Biochemist: An arginine projects from a strand in the binding site of our target, an HTH arsR-type domain-containing protein from Paracoccaceae.

Target: MNAPGPDLDLVFAALADPTRRAILTALLEGERNVGELAAPHAMSLAAISKHLQILARAGLIAQLREGRTTAISAMISLPSLPGSIP

Starting minibinder: SYEERQKQAEEYVEEIKENPEEFDVDEEADVDFYLAIAVDVISEAANDDNKEIAYELFDEVVEVFEELAEDLDVEDLVEKYKKEFAEIIEQ

The two are predicted to dock like this:
């Protein structure tokens, strides 16, 4: 418990955005690259990358280098997704 | 198509260059996060006919993040990503 990060304020701020919740939900179903995450939201790649950074700082996602590409995966598993908190 | 991916890469780089303050950089991990994405976005747009443009685009992103990370020690990290980018472009 000595690590105050993930800061609960960061987690709640990250999850207060419906786009970031949708991104996290997609990542719980399997890893994705940034292009795959941007396409369903009709967002620029720069905009999606900023959402991903917010999620990463909250400790909710991580990047993995897989050979020549970066895969993004959720750091939490079902059913631990905060959506079970009313 | 390569034309579509090149347009996306150019827009990605332009948004970073025009709005550097929107990209928070407080620690090395932030630079690591953003450079990994930049390698993917720009290299997926690259082919034999536009390699020089791809290198230019990547150099521009590196310049922005080096400036944002002025108070951080990111030289080894930047060199790592420059090598990875070149390996992808040259196969």
């Amino acid at each position: 418990m000595n690590a105050p990060g993930p800061d609960l304020d960061l987690v709640f701020a990250a999850l207060a955005d419906p786009t970031r919740r949708a991104i996290l939900t997609a990542l719980l179903e399997g890893e994705r690259n940034v292009g795959e995450l941007a396409a369903p939201h009709a967002m620029s790649l720069a905009a999606i990358s900023k959402h991903l950074q917010i999620l990463a700082r909250a400790g909710l996602i991580a990047q993995l280098r897989e050979g020549r590409t970066t895969a993004i995966s959720a750091m939490i598993s079902l059913p631990s997704l905060p959506g079970s908190i009313p | 198509s390569y034309e579509e991916r090149q347009k996306q890469a150019e827009e990605y780089v332009e948004e970073i260059k025009e709005n550097p303050e929107e990209f928070d950089v407080d620690e090395e991990a932030d630079v690591d996060f953003y450079l990994a994405i930049a390698v993917d976005v720009i290299s997926e747009a690259a082919n034999d006919d536009n390699k020089e443009i791809a290198y230019e685009l990547f150099d521009e992103v590196v310049e922005v993040f080096e400036e944002l990370a002025e108070d951080l020690d990111v030289e080894d990290l930047v060199e790592k990503y420059k090598k990875e980018f070149a390996e992808i472009i040259e196969q």

How do they meet?

Structural biologist: The binder's first two helices and their connecting loop face a target helix carrying Leu45, Lys50, Gln53 and Arg57. Its second helix also reaches the strands bearing Thr70 and that arginine, Arg65. All structures and outcomes here are computed, with no affinity measurements behind them.

Biochemist: What happens with Glu22Thr + Phe23Gln + Asp30Tyr + Ile88Trp?

Structural biologist: That candidate is computed to be strongly unfavorable. It has no reliable pose, so the new contacts are unknown. Binder Glu22 and Asp30 originally form salt bridges with target Lys50 and Arg57, while Phe23 rests on target Ala46 and Lys50, and Ile88 on Arg68. Losing both charge pairs may matter, but no change is isolated.

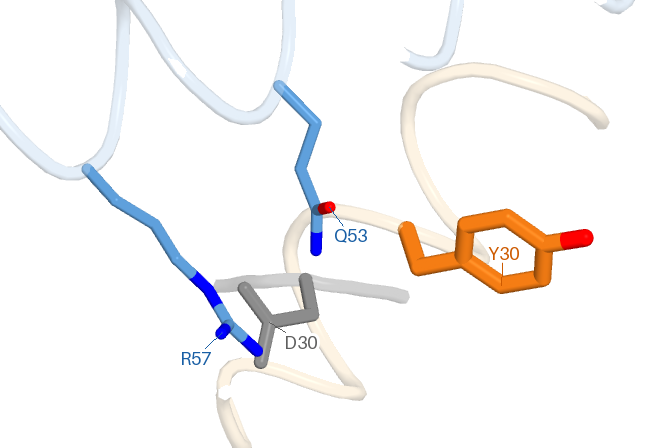
Asp30Tyr, overlaid on the earlier pose near target Gln53 and Arg57, with the old side chain gray, the new one orange and target residues blue. Throughout, dashed lines are the polar contacts of just the one model drawn; the description keeps to bonds found in a majority of the models.

Biochemist: And Asp30Phe + Tyr34Val?

Structural biologist: The calculation heavily disfavors it, and cannot place it with confidence. Binder Asp30 and Tyr34 both hydrogen-bond to target Gln53 in the starting design. Neither replacement side chain can do that, and phenylalanine also offers Arg57 no opposite charge.

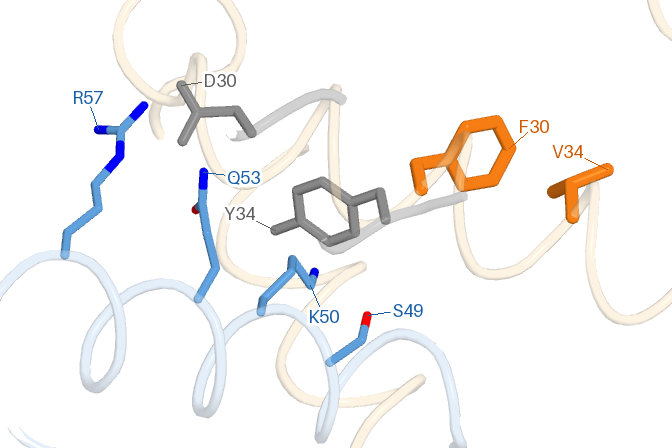
Tyr34Val and Asp30Phe, overlaid on the earlier pose beside target Ser49, Lys50, Gln53 and Arg57.

Biochemist: How about Gln8Tyr + Phe33Asn + Ala36Leu + Val41Gln?

Structural biologist: It is expected to reduce affinity sharply, with no dependable pose. Binder Phe33 normally lies against target Leu52, Gln53, Ala56 and Gln63, a partly nonpolar patch that asparagine would probably cover poorly. However, the Gln8 and Val41 contacts with target Leu45 are also at stake, and leucine adds bulk where Ala36 only grazes the strands.

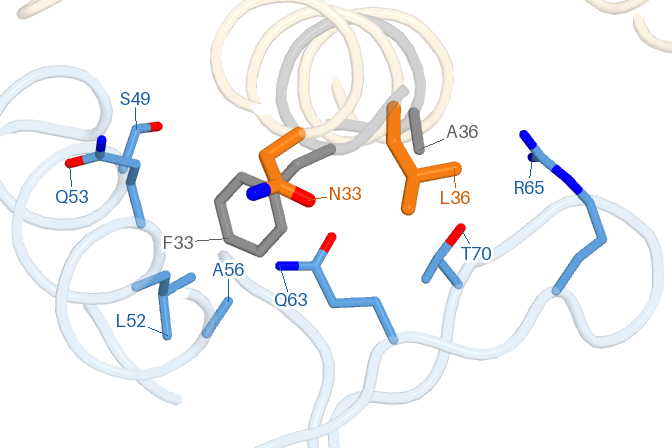
Phe33Asn and Ala36Leu, with target Leu52, Gln53, Ala56, Gln63, Arg65 and Thr70.

Biochemist: What does Asp26Glu do?

Structural biologist: It is computed to be about neutral. This binder loop residue keeps its salt bridge to target Arg57, and the longer side chain adds some packing there. Either acid seems to serve, and the starting design remains the current lead.

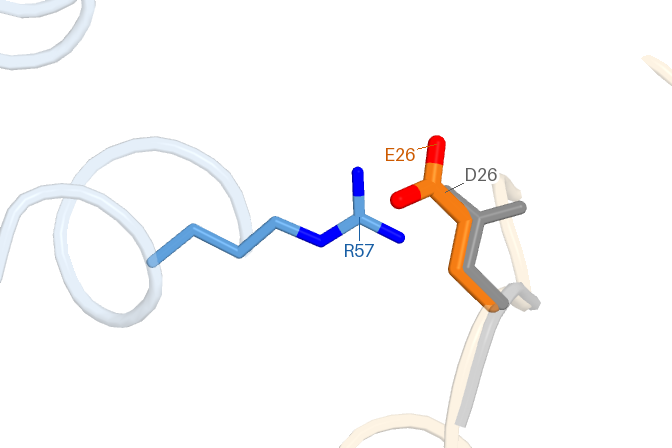
Asp26Glu beside target Arg57.

Biochemist: And Asp26Glu + Ala36Asn?

Structural biologist: The pair is favored by the calculation and becomes the current lead. Where alanine scarcely reaches the target, binder Asn36 hydrogen-bonds to Gln63, Arg65 and Thr70. Its amide can both donate and accept, which suits these polar strands. Glu26 pairs with target Arg57 as before and does little alone, so the credit probably belongs to Asn36.

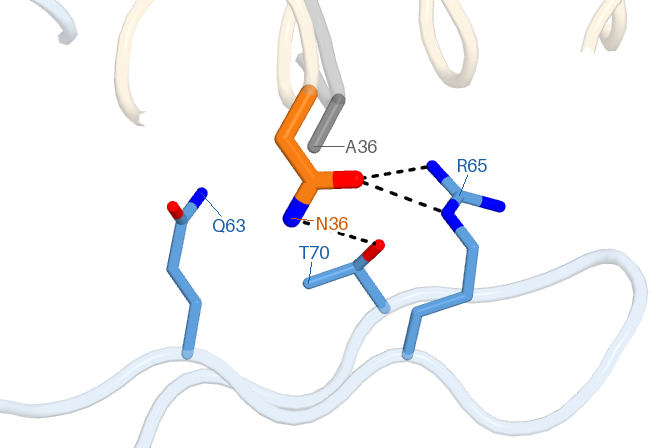
Ala36Asn with target Gln63, Arg65 and Thr70.

Biochemist: What about Asp24Glu + Phe33Tyr + Asp40Arg + Glu84Leu?

Structural biologist: A large loss of affinity is expected, and the pose is uncertain. In the current lead, binder Asp40 and Glu84 both form salt bridges with target Arg65. This candidate removes those acids and introduces a positive charge, so repulsion is plausible. The changes at Asp24, which pairs with target Arg57, and in the Phe33 patch could contribute too.

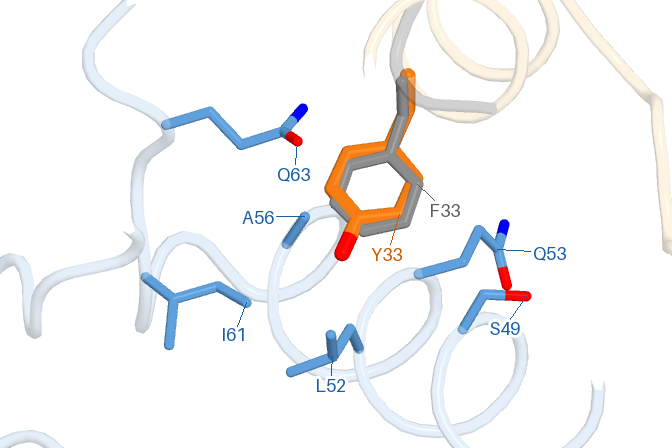
Phe33Tyr among target Ser49, Leu52, Gln53, Ala56, Ile61 and Gln63.

Biochemist: How does Ile37Val + Val39Arg + Asp40Glu + Glu84Met fare?

Structural biologist: The calculation is indifferent, so the current lead stays. Binder Val37 keeps isoleucine's contacts with target Val34 and Ser49. Arg39 gains hydrogen bonds to target Thr70 and the backbone of Gly67 and Arg68, but brings a like charge near Arg65, which also loses its salt bridges to binder positions 40 and 84. Gains and losses may cancel.

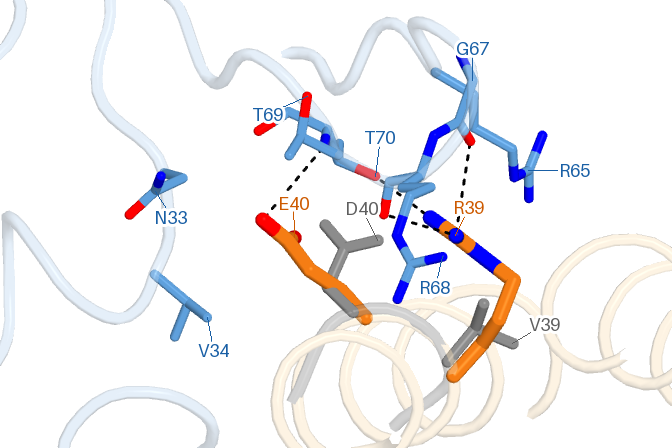
Asp40Glu and Val39Arg near target Arg65, Gly67, Arg68, Thr69 and Thr70.

Biochemist: And Asp24Asn + Tyr34Phe?

Structural biologist: Predicted affinity hardly moves, and neither change is kept. Binder Asn24 gives up the salt bridge to target Arg57, and its backbone bonds to Gln53 instead. Phe34 covers target Ser49 and Gln53 as tyrosine does, suggesting that the hydroxyl is dispensable here.

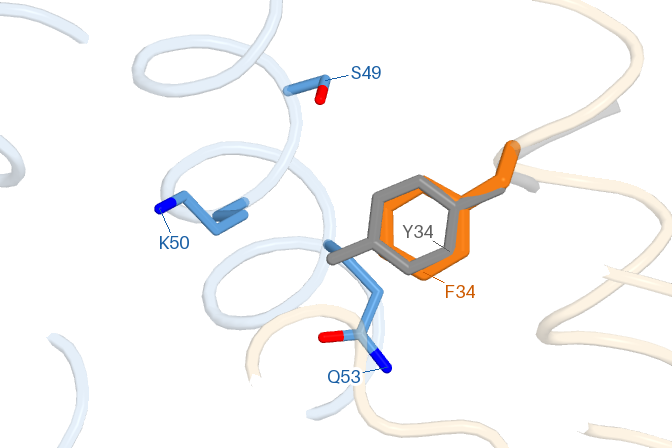
Tyr34Phe against target Ser49, Lys50 and Gln53.

Biochemist: What comes of Tyr12Phe + Tyr34Trp + Asp40Glu + Ala86Glu?

Structural biologist: This set is expected to enhance affinity, and all four changes enter the current lead. Binder Trp34 extends the ring's coverage to target Lys50 and hydrogen-bonds to Gln53. Phe12 stays on target Leu45 and Ala46, while Glu86 makes no lasting contact. Glu40 abandons aspartate's bonds to target Arg65 and Thr70 and leans on Asn33. The larger indole is a plausible source of the gain, though it is never tested alone.

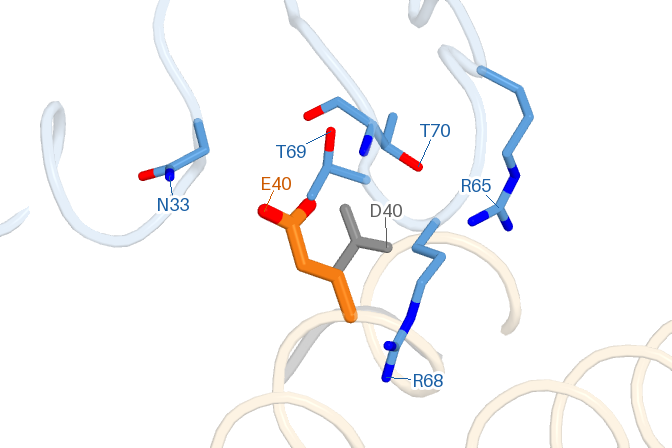
Asp40Glu with target Asn33, Arg65, Arg68, Thr69 and Thr70.

Biochemist: What of Glu26Tyr + Asp30Asn + Asn36Ile + Gln91Ala?

Structural biologist: It is computed to be highly unfavorable. Binder Asn30 loses aspartate's salt bridge to target Arg57 and its hydrogen bond to Gln53. Ile36 touches target Gln63 and Thr70 but lacks asparagine's bonds to Arg65 and Thr70. Ala91 drops a hydrogen bond to target Arg68, and position 26 loses its faint contact with Arg57. The combined loss of polar pairing probably explains the result.

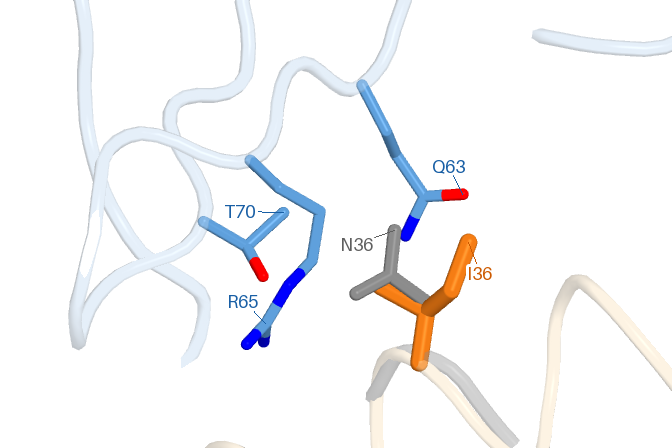
Asn36Ile beside target Gln63, Arg65 and Thr70.

Biochemist: And Gln8Tyr + Glu22Met + Glu40Ala + Val41Thr?

Structural biologist: The calculation strongly disfavors it and yields no trustworthy pose. Methionine cannot maintain binder Glu22's salt bridge to target Lys50. Gln8 and Val41, both against target Leu45, change together, and alanine shortens the side chain resting on target Asn33. Which matters most is unresolved.

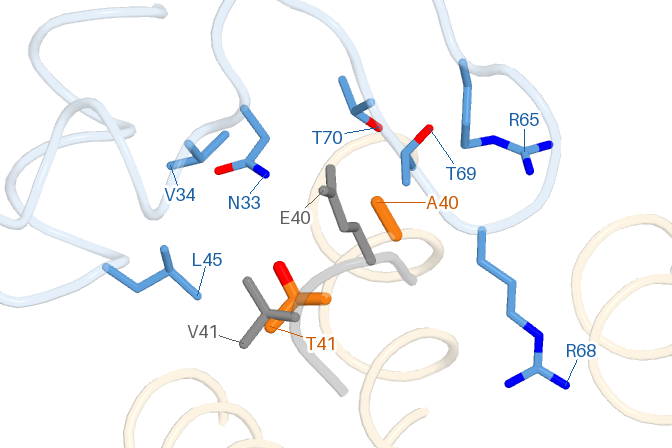
Glu40Ala and Val41Thr near target Asn33, Val34, Leu45 and Thr70.

Biochemist: How about Asp24Val + Val62Ile?

Structural biologist: Affinity is expected to stay similar, leaving the current lead in place. Binder Val24 keeps the backbone bond to target Gln53 but loses the salt bridge to Arg57. Binder Glu26 picks one up, perhaps compensating. Position 62, in the third helix, has no persistent target contact either way.

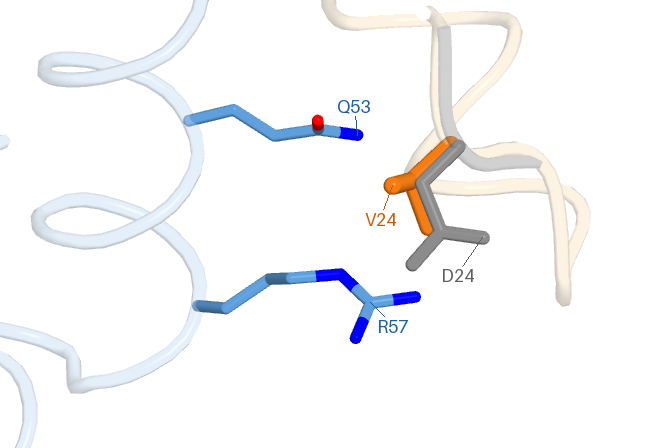
Asp24Val beside target Gln53 and Arg57.

Biochemist: What does Lys80Tyr do?

Structural biologist: It is computed to make little difference and is not adopted. Neither side chain at this position in the binder's fourth helix steadily engages the target.

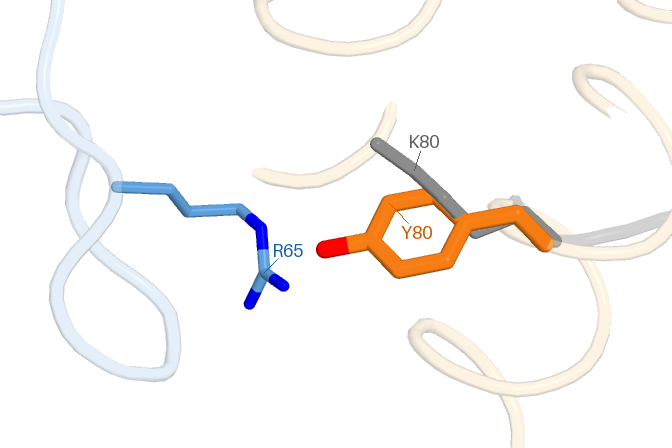
Lys80Tyr with target Arg65.

Biochemist: And Glu40Gly?

Structural biologist: That change is strongly favored by the calculation and gives us a new current lead. Glutamate rests on target Asn33, whereas Gly40 hydrogen-bonds through its backbone to Thr70. Binder Asn36 switches to a backbone bond with Thr70, Phe33 gains one with target Gln63, and Ser43 bonds to the backbone of target Arg68. Glycine usually destabilizes a helix, but here the missing side chain may let the helix settle closer to the strands. The earlier alanine comes with other changes, so it cannot tell us whether merely being small suffices.

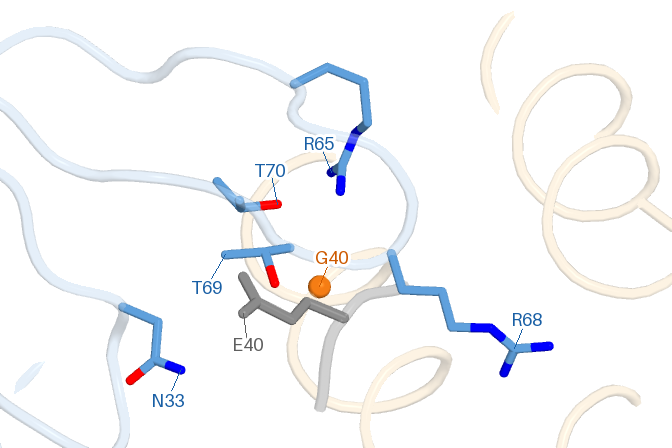
Glu40Gly with target Asn33, Arg65, Arg68, Thr69 and Thr70.

Biochemist: What about Phe33Ile?

Structural biologist: It is expected to reduce affinity, so phenylalanine stays. Binder Ile33 touches target Gln53, Ala56 and Arg57, but leaves Ser49, Leu52 and Gln63. Binder Trp34 and Asp24 also lose their hydrogen bonds to Gln53. Although binder Ile37 now reaches target Leu52, a branched side chain apparently cannot replace the broad, flat ring.

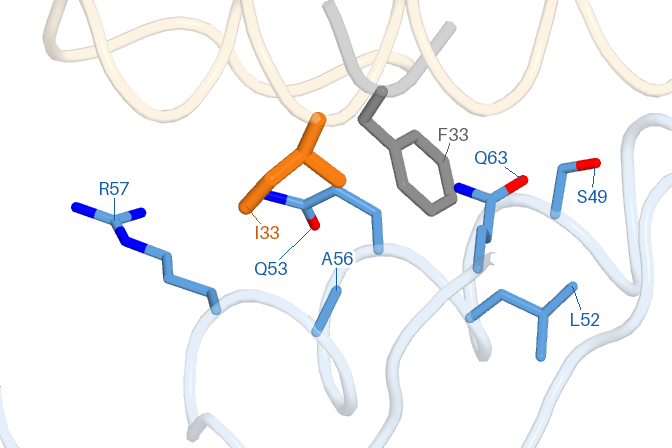
Phe33Ile among target Ser49, Leu52, Gln53, Ala56, Arg57 and Gln63.

Biochemist: And Phe12Tyr + Glu26Asp + Ala54Gln + Lys83Glu?

Structural biologist: The calculation rates it level with the current lead, which stands. Binder Tyr12 covers target Leu45 and Ala46 just as phenylalanine does, and Asp26 turns a glancing contact with target Arg57 into a salt bridge. Binder Glu15 loses its hydrogen bond to target Ser44, while positions 54 and 83 remain without steady contacts.

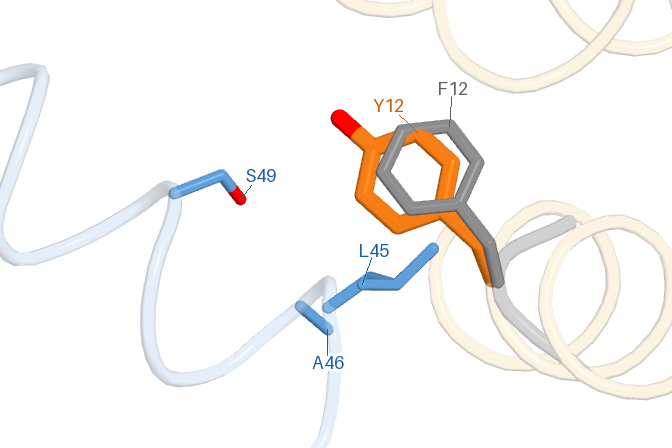
Phe12Tyr against target Leu45, Ala46 and Ser49.

Biochemist: Which design comes out best overall?

Structural biologist: The one carrying Tyr12Phe + Asp26Glu + Tyr34Trp + Ala36Asn + Asp40Gly + Ala86Glu. It is computed to be far more favorable than the start, with a confidently predicted interface.

Final minibinder: SYEERQKQAEEFVEEIKENPEEFDVEEEADVDFWLNIAVGVISEAANDDNKEIAYELFDEVVEVFEELAEDLDVEDLVEKYKKEFEEIIEQ

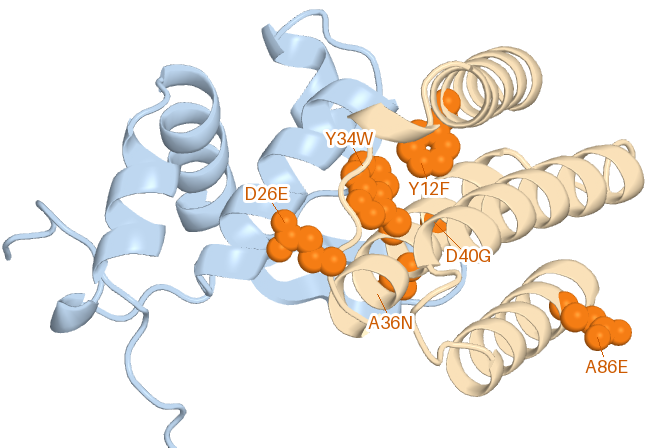
The final complex, with the target pale blue, the binder pale orange and side chains differing from the start as orange spheres.

Biochemist: So what does this target want from a binder?

Structural biologist: The predictions favor a second helix that presents rings to the target's helix and fits closely against its strands. That means binder Phe33 over target Leu52 and Ala56, Asn36 bonding around Arg65 and Thr70, and Gly40 offering its backbone to Thr70. Aromatics at binder positions 34 and 12 cover target Ser49 and Gln53, and Leu45 and Ala46, respectively. The best design uses tryptophan at 34, while phenylalanine or tyrosine serves at 12.

They also favor keeping binder Glu22 opposite target Lys50 and Asp30 opposite Arg57, though that evidence comes only from combined changes. Binder positions 24 and 26 appear tolerant, and Glu84's salt bridge to Arg65 can be traded for other contacts. The things to avoid are losing the ring at 33, putting glutamate in place of glycine at 40, and stripping several polar partners from this positively charged site without replacing them.